The site on this nucleotidyltransferase family protein poses a problem of mixed chemistry. Aromatic side chains lie among acidic, basic and polar groups, so a binder must cover nonpolar surface while supplying partners for the groups it takes out of water.

The target sequence is: MKYLNDLKKIISDNEELMKALRVVKKADLKQGCIAAGAIRNLVWSQLMQQEIPGLHDVDVVFFDPSKTYSDNKKIQDALKLEYSALNWEVKNEFYMNTHNNKETPKFKSVEDAIAHFTETATAVGAYLDDDNQLEIIAPYGLDDLFELKLRPTPYFENDQSVFIKRVESKEWTNKWSQLKLIYN

The starting design, a helical minibinder of 67 residues, is: SIKNMTIEQMAALLKSFLGGDDKAAMKKARDEVFSLLTADQIEELFSYFTKEELKELQAKQMDGDSN

All structures and outcomes here are computed, and none has been confirmed by experiment. Each variant makes substitutions in the current lead, which at first is the starting design.

Compared with that design, the binder carrying R30Y and A59S shows a predicted loss of affinity. In helix 2, binder R30 forms a salt bridge with target E89, hydrogen-bonds to Y69 and rests against M96, whereas tyrosine only grazes Y69. Binder position 59 keeps its backbone hydrogen bond to target R166, so the missing arginine is the likelier cause, though it is not tested alone.

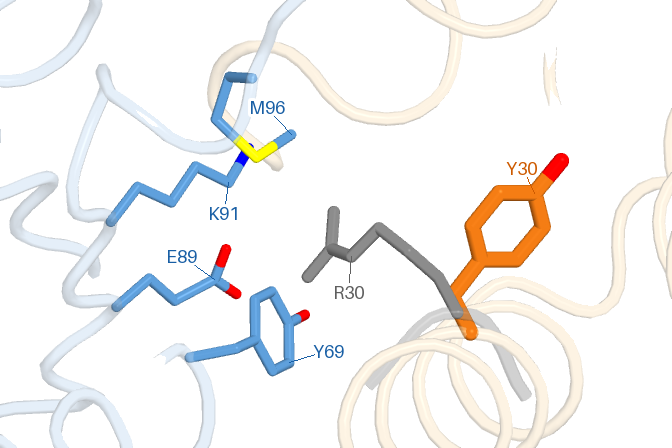
R30Y is shown near target Y69, E89, K91 and M96, with the old side chain gray, the new one orange and target residues blue. The close-ups each come from a single predicted structure, whose polar contacts are dashed; only those that persist from model to model count as bonds in the text.

When F34M and S35L are present, the binder's hold is expected to loosen. Methionine keeps contact with target Y69 but exchanges M96 for Y95, and leucine replaces a hydrogen bond to target S70 with packing. Binder R30 also loses its salt bridge, so the new packing may not repay the lost polar interactions.

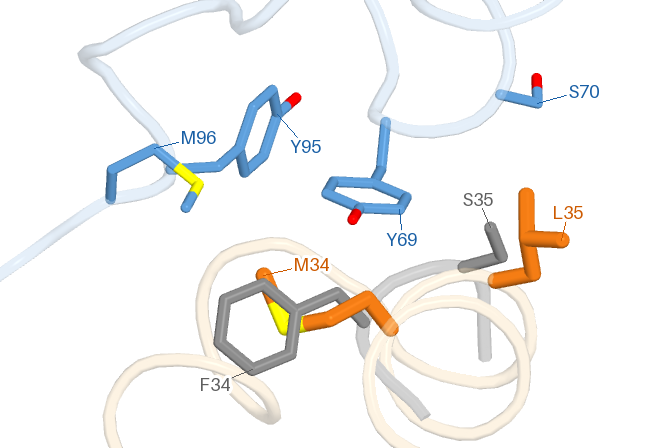
F34M and S35L are shown with target Y69, S70, Y95 and M96.

With F46L and A59G, the modelled complex seems far more loosely bound, and no reliable pose emerges. Binder F46, in helix 3, lies against target N97 and T98. Leucine may cover that loop poorly, or glycine may destabilize helix 4.

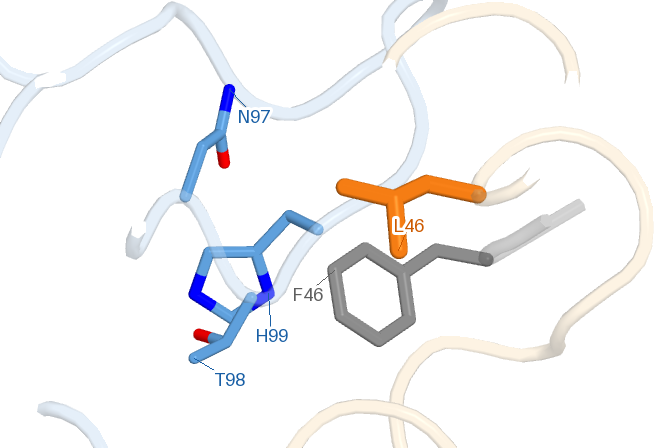
F46L is shown with target N97, T98 and H99.

For the variant with I42V and E43F, predicted binding is far weaker than that of the current lead, again without a dependable pose. In helix 3, binder I42 touches target Y95, while E43 meets target H99 and pairs with K106. Shortening one side chain and removing the other's charge could each be costly.

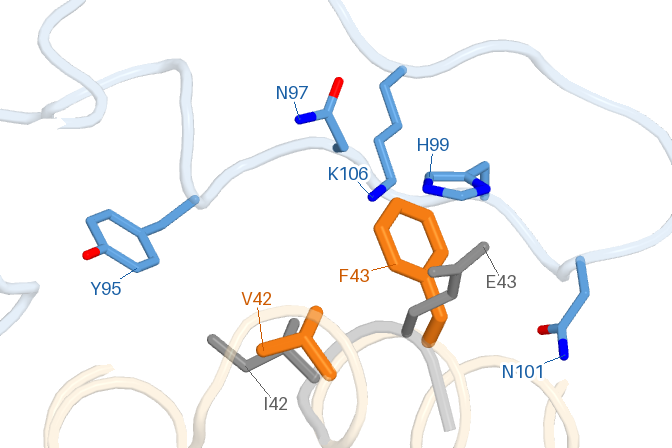
I42V and E43F are laid onto the earlier pose beside target Y95, H99 and K106.

Relative to the current lead, the binder carrying D65E shows essentially no change in predicted affinity. The longer side chain, in the binder's tail, makes fuller contact with target D57, and binder E56 gains a salt bridge to target K165. These additions bring no clear benefit, and the substitution is not kept.

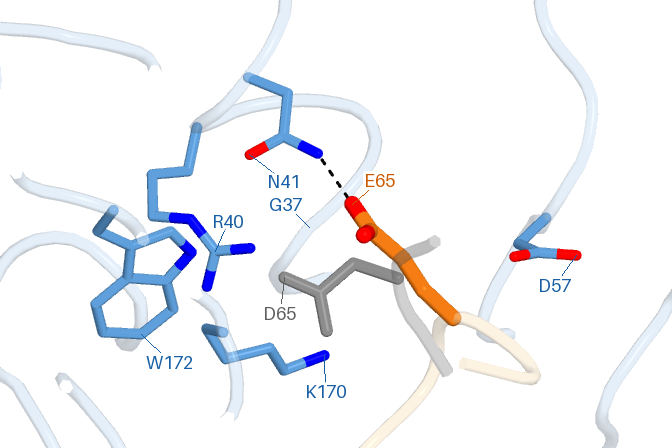
D65E is shown with target R40, D57 and K170.

Provided F34Y is the only change, the modelled grip stays about the same. The ring remains on target Y69 but leaves M96, and the binder shifts, gaining contacts at target H99 and N100 while losing some from its own helix 2. The exchanges may roughly cancel.

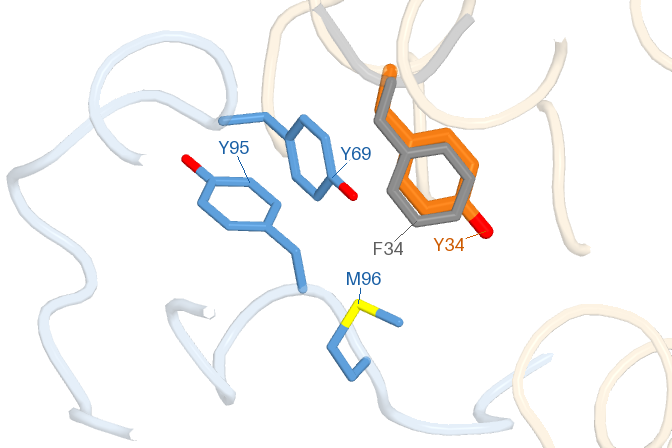
F34Y is shown with target Y69, Y95 and M96.

With K55L and D63I, the complex is predicted to be more loosely bound. Binder K55, in helix 4, hydrogen-bonds to the backbone of target Y155 and pairs with D159, while binder D63 pairs with target R166 and K170. The hydrophobic replacements offer only packing, and the pose shifts. Either substitution could be responsible.

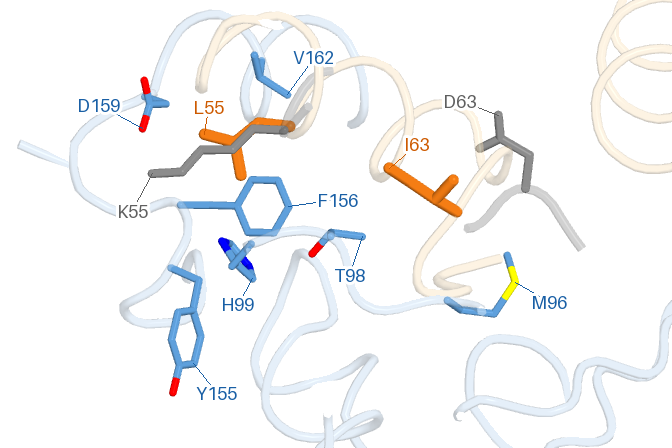
K55L and D63I are shown with target M96, T98, Y155, F156 and D159.

The Q58R variant has stronger computed binding and becomes the current lead. In helix 4, glutamine hydrogen-bonds to target T98 and the H116 backbone and touches F156. Arginine gives up the T98 bond but adds a salt bridge to target E93, a bond to the A113 backbone and packing against F107 and F117. Its long, cationic side chain appears to suit a pocket that combines aromatic walls with oxygen acceptors.

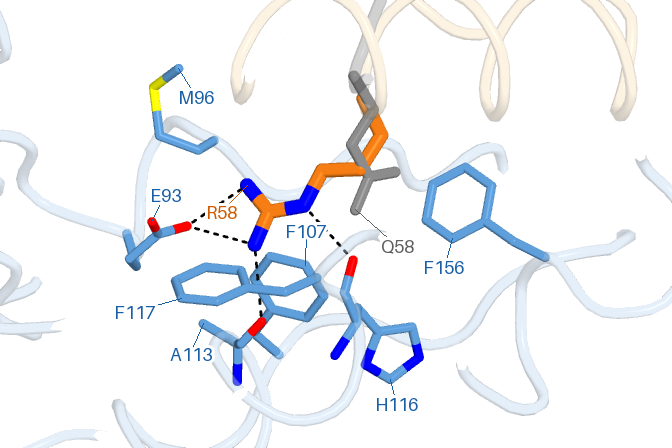
Q58R is shown with target E93, F107, A113, H116, F117 and F156.

Against this new lead, the binder carrying K27Y and F46D shows a large predicted loss of affinity and cannot be placed with confidence. Tyrosine cannot reproduce the salt bridge from binder K27 to target E89, and aspartate puts a charge where a ring met target N97 and T98. Both variants lacking F46 fare badly, although neither isolates it.

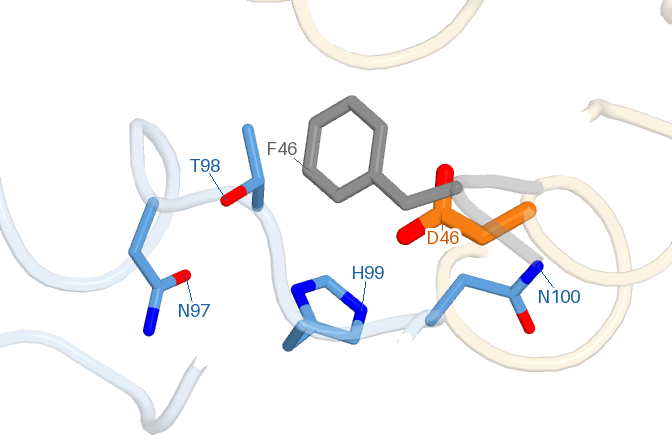
F46D is shown with target N97, T98, H99 and N100.

Once A39G is introduced, the binder's hold is expected to loosen greatly. The alanine methyl group in helix 3 sits against target F94, whereas glycine makes no lasting contact. Glycine also favors helices less, so the cost may involve the binder's fold as well as its packing.

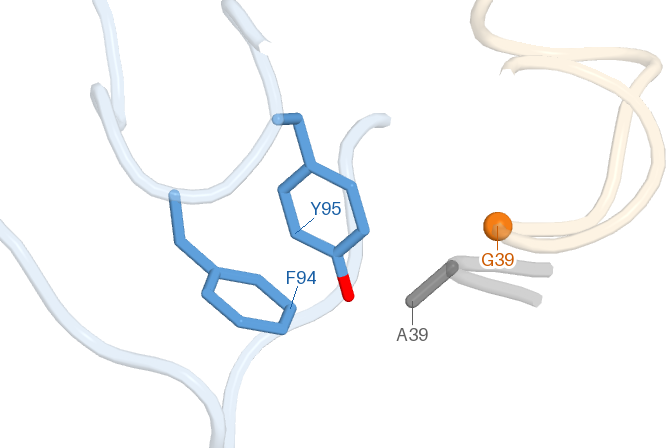
A39G is shown with target F94 and Y95.

With R58F, the modelled complex seems much less tightly bound. Phenylalanine lies against target M96 and T98, abandoning the pocket contacts that arginine made. Aromatic neighbors are apparently not enough to favor a ring that can neither pair with target E93 nor donate hydrogen bonds.

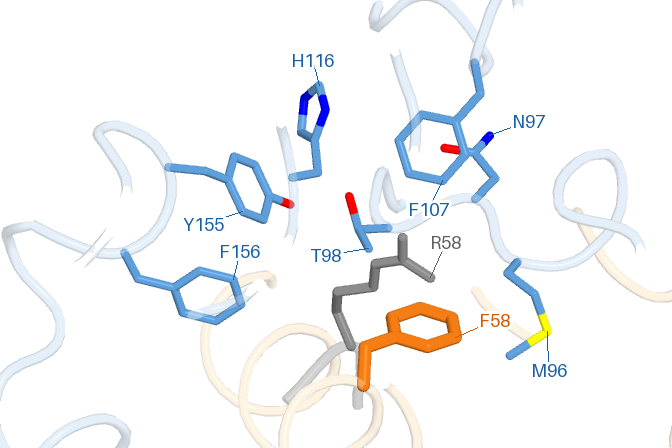
R58F is shown with target M96, T98, F107, H116 and F156.

For the D63Q variant, predicted binding is stronger, and the substitution joins Q58R in the current lead. At the start of the binder's tail, aspartate pairs with target R166. Glutamine instead nestles against target F117 and T118, hydrogen-bonding to both the side chain and backbone of T118. An amide can donate as well as accept, which may explain why it outperforms the charged group.

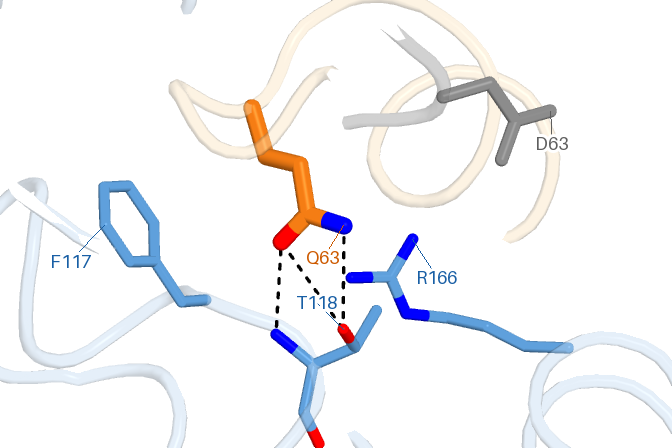
D63Q is shown with target F117, T118 and R166, with the old binder laid onto the new pose.

In comparison with the current lead, the binder carrying E43K shows a steep drop in computed affinity. Glutamate hydrogen-bonds to target H99 and pairs with K106, while lysine merely brushes K102. Binder F46 loses touch with target H99 too. Reversing the charge beside this lysine-bearing loop probably disturbs the seating of helix 3.

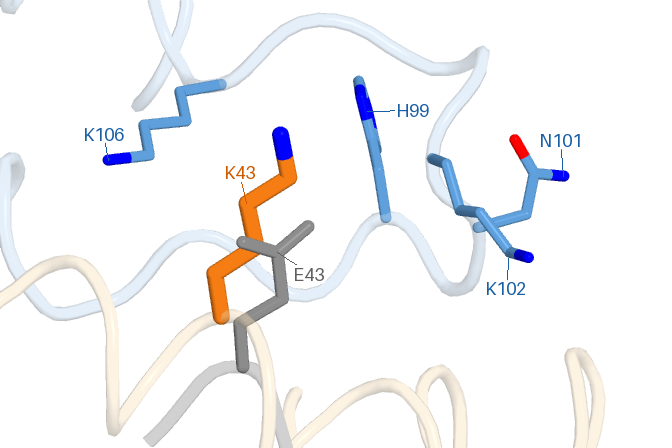
E43K is shown with target H99, K102 and K106.

Provided Q9E and F34L are both present, the hold is predicted to tighten, and both are carried forward. Binder position 9, in helix 1, has no persistent target contact before or after, and leucine meets target Y69 as phenylalanine did. Binder E43 even loses its salt bridge to target K106. The contacts do not explain the gain, and neither substitution can be credited alone.

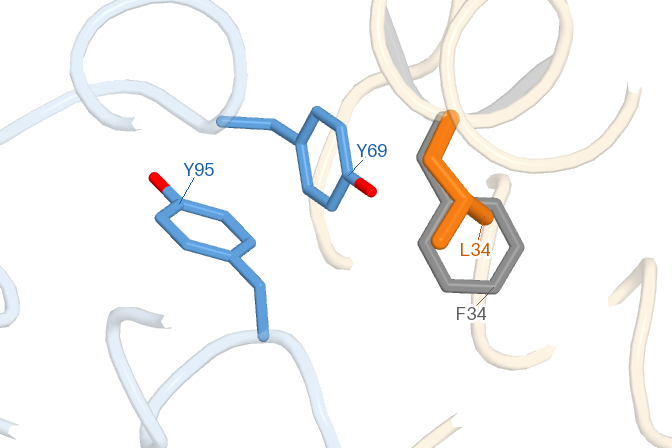
F34L is shown with target Y69 and Y95.

With L34S, the complex is predicted to be far looser, and no trustworthy pose is found. Serine is small and polar, and probably cannot cover the ring of target Y69 as leucine, phenylalanine and tyrosine do.

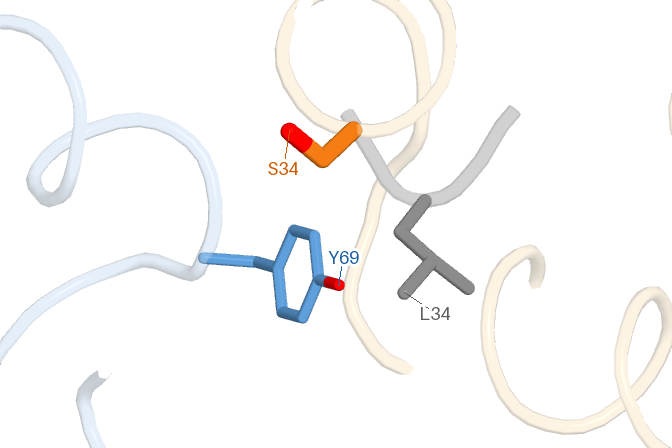
L34S is shown with target Y69.

The computed binding of the N4D variant is on par with that of the current lead, which is retained. Neither side chain at this binder loop position engages the target. New contacts between binder E43 and target N101 make little apparent difference.

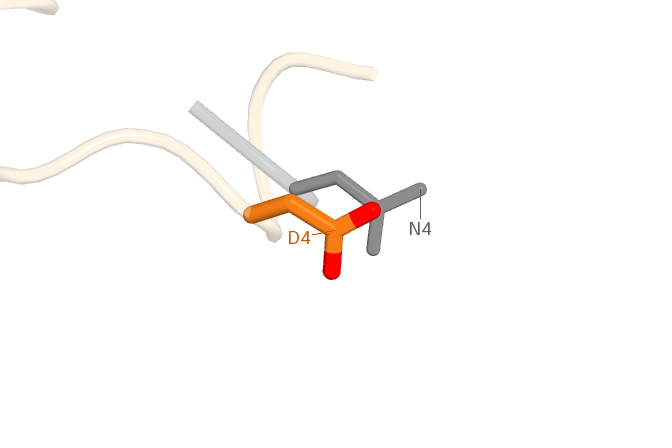
N4D is shown with no target residue close enough to be drawn.

Set against the current lead, the binder carrying both N4D and K60L shows a predicted loss of affinity. Neither position contacts the target steadily, yet packing on target H99 and D159 is lost elsewhere. Since N4D alone is neutral, K60L or the combination probably acts indirectly.

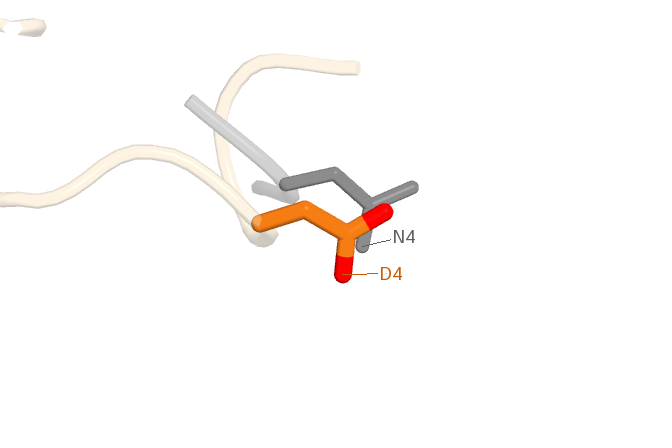
N4D is shown in this variant, with no target residue within drawing range.

When S66D is present, the modelled hold loosens. In the binder's tail, serine hydrogen-bonds to target D59 and touches E89, while aspartate turns to pair with target K170. Repulsion from the acidic patch plausibly displaces it, and the new salt bridge does not seem to compensate.

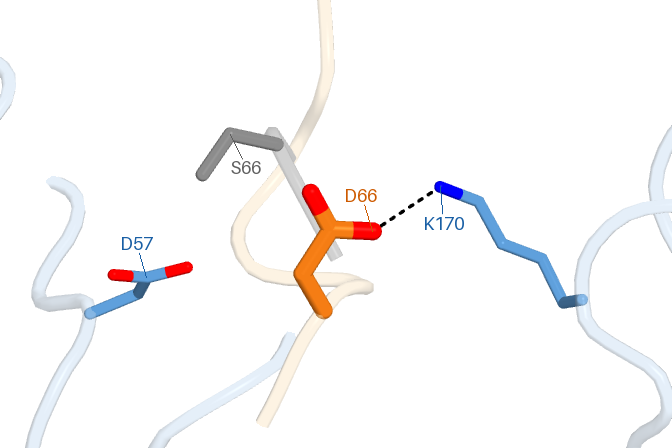
S66D is shown with target D57 and K170, with the old binder laid onto the new pose.

The best design overall carries Q9E, F34L, Q58R and D63Q. Its interface is confidently modelled, and it is predicted to bind far better than the starting design.

Its sequence is: SIKNMTIEEMAALLKSFLGGDDKAAMKKARDEVLSLLTADQIEELFSYFTKEELKELRAKQMQGDSN

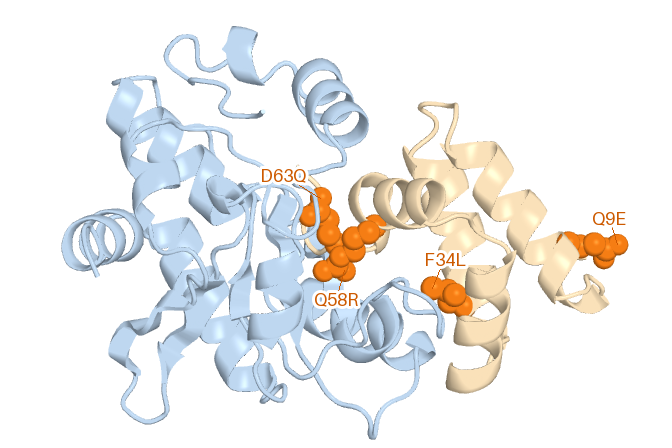
The final complex is shown with the target pale blue, the binder pale orange and side chains that differ from the start as orange spheres.

The predictions favor a binder that meets this target's polar groups while packing against its rings. The clearest cases are arginine at binder position 58, reaching target E93 and backbone oxygens in an aromatic pocket, and glutamine at 63, bonding to target T118. Glutamate is preferred to lysine at binder position 43, beside target H99, and serine to aspartate at 66, beside target D59. Binder position 34 needs enough nonpolar bulk to cover target Y69, and 39 is better as alanine than as glycine.

Paired substitutions give less certain support for keeping binder I42 and F46 against target Y95 and the T98 loop, and basic residues at 27, 30 and 55 opposite target E89 and D159. The predictions generally disfavor glycine in the interface helices, like charges brought together, and hydrophobic replacements for side chains that already have good polar partners.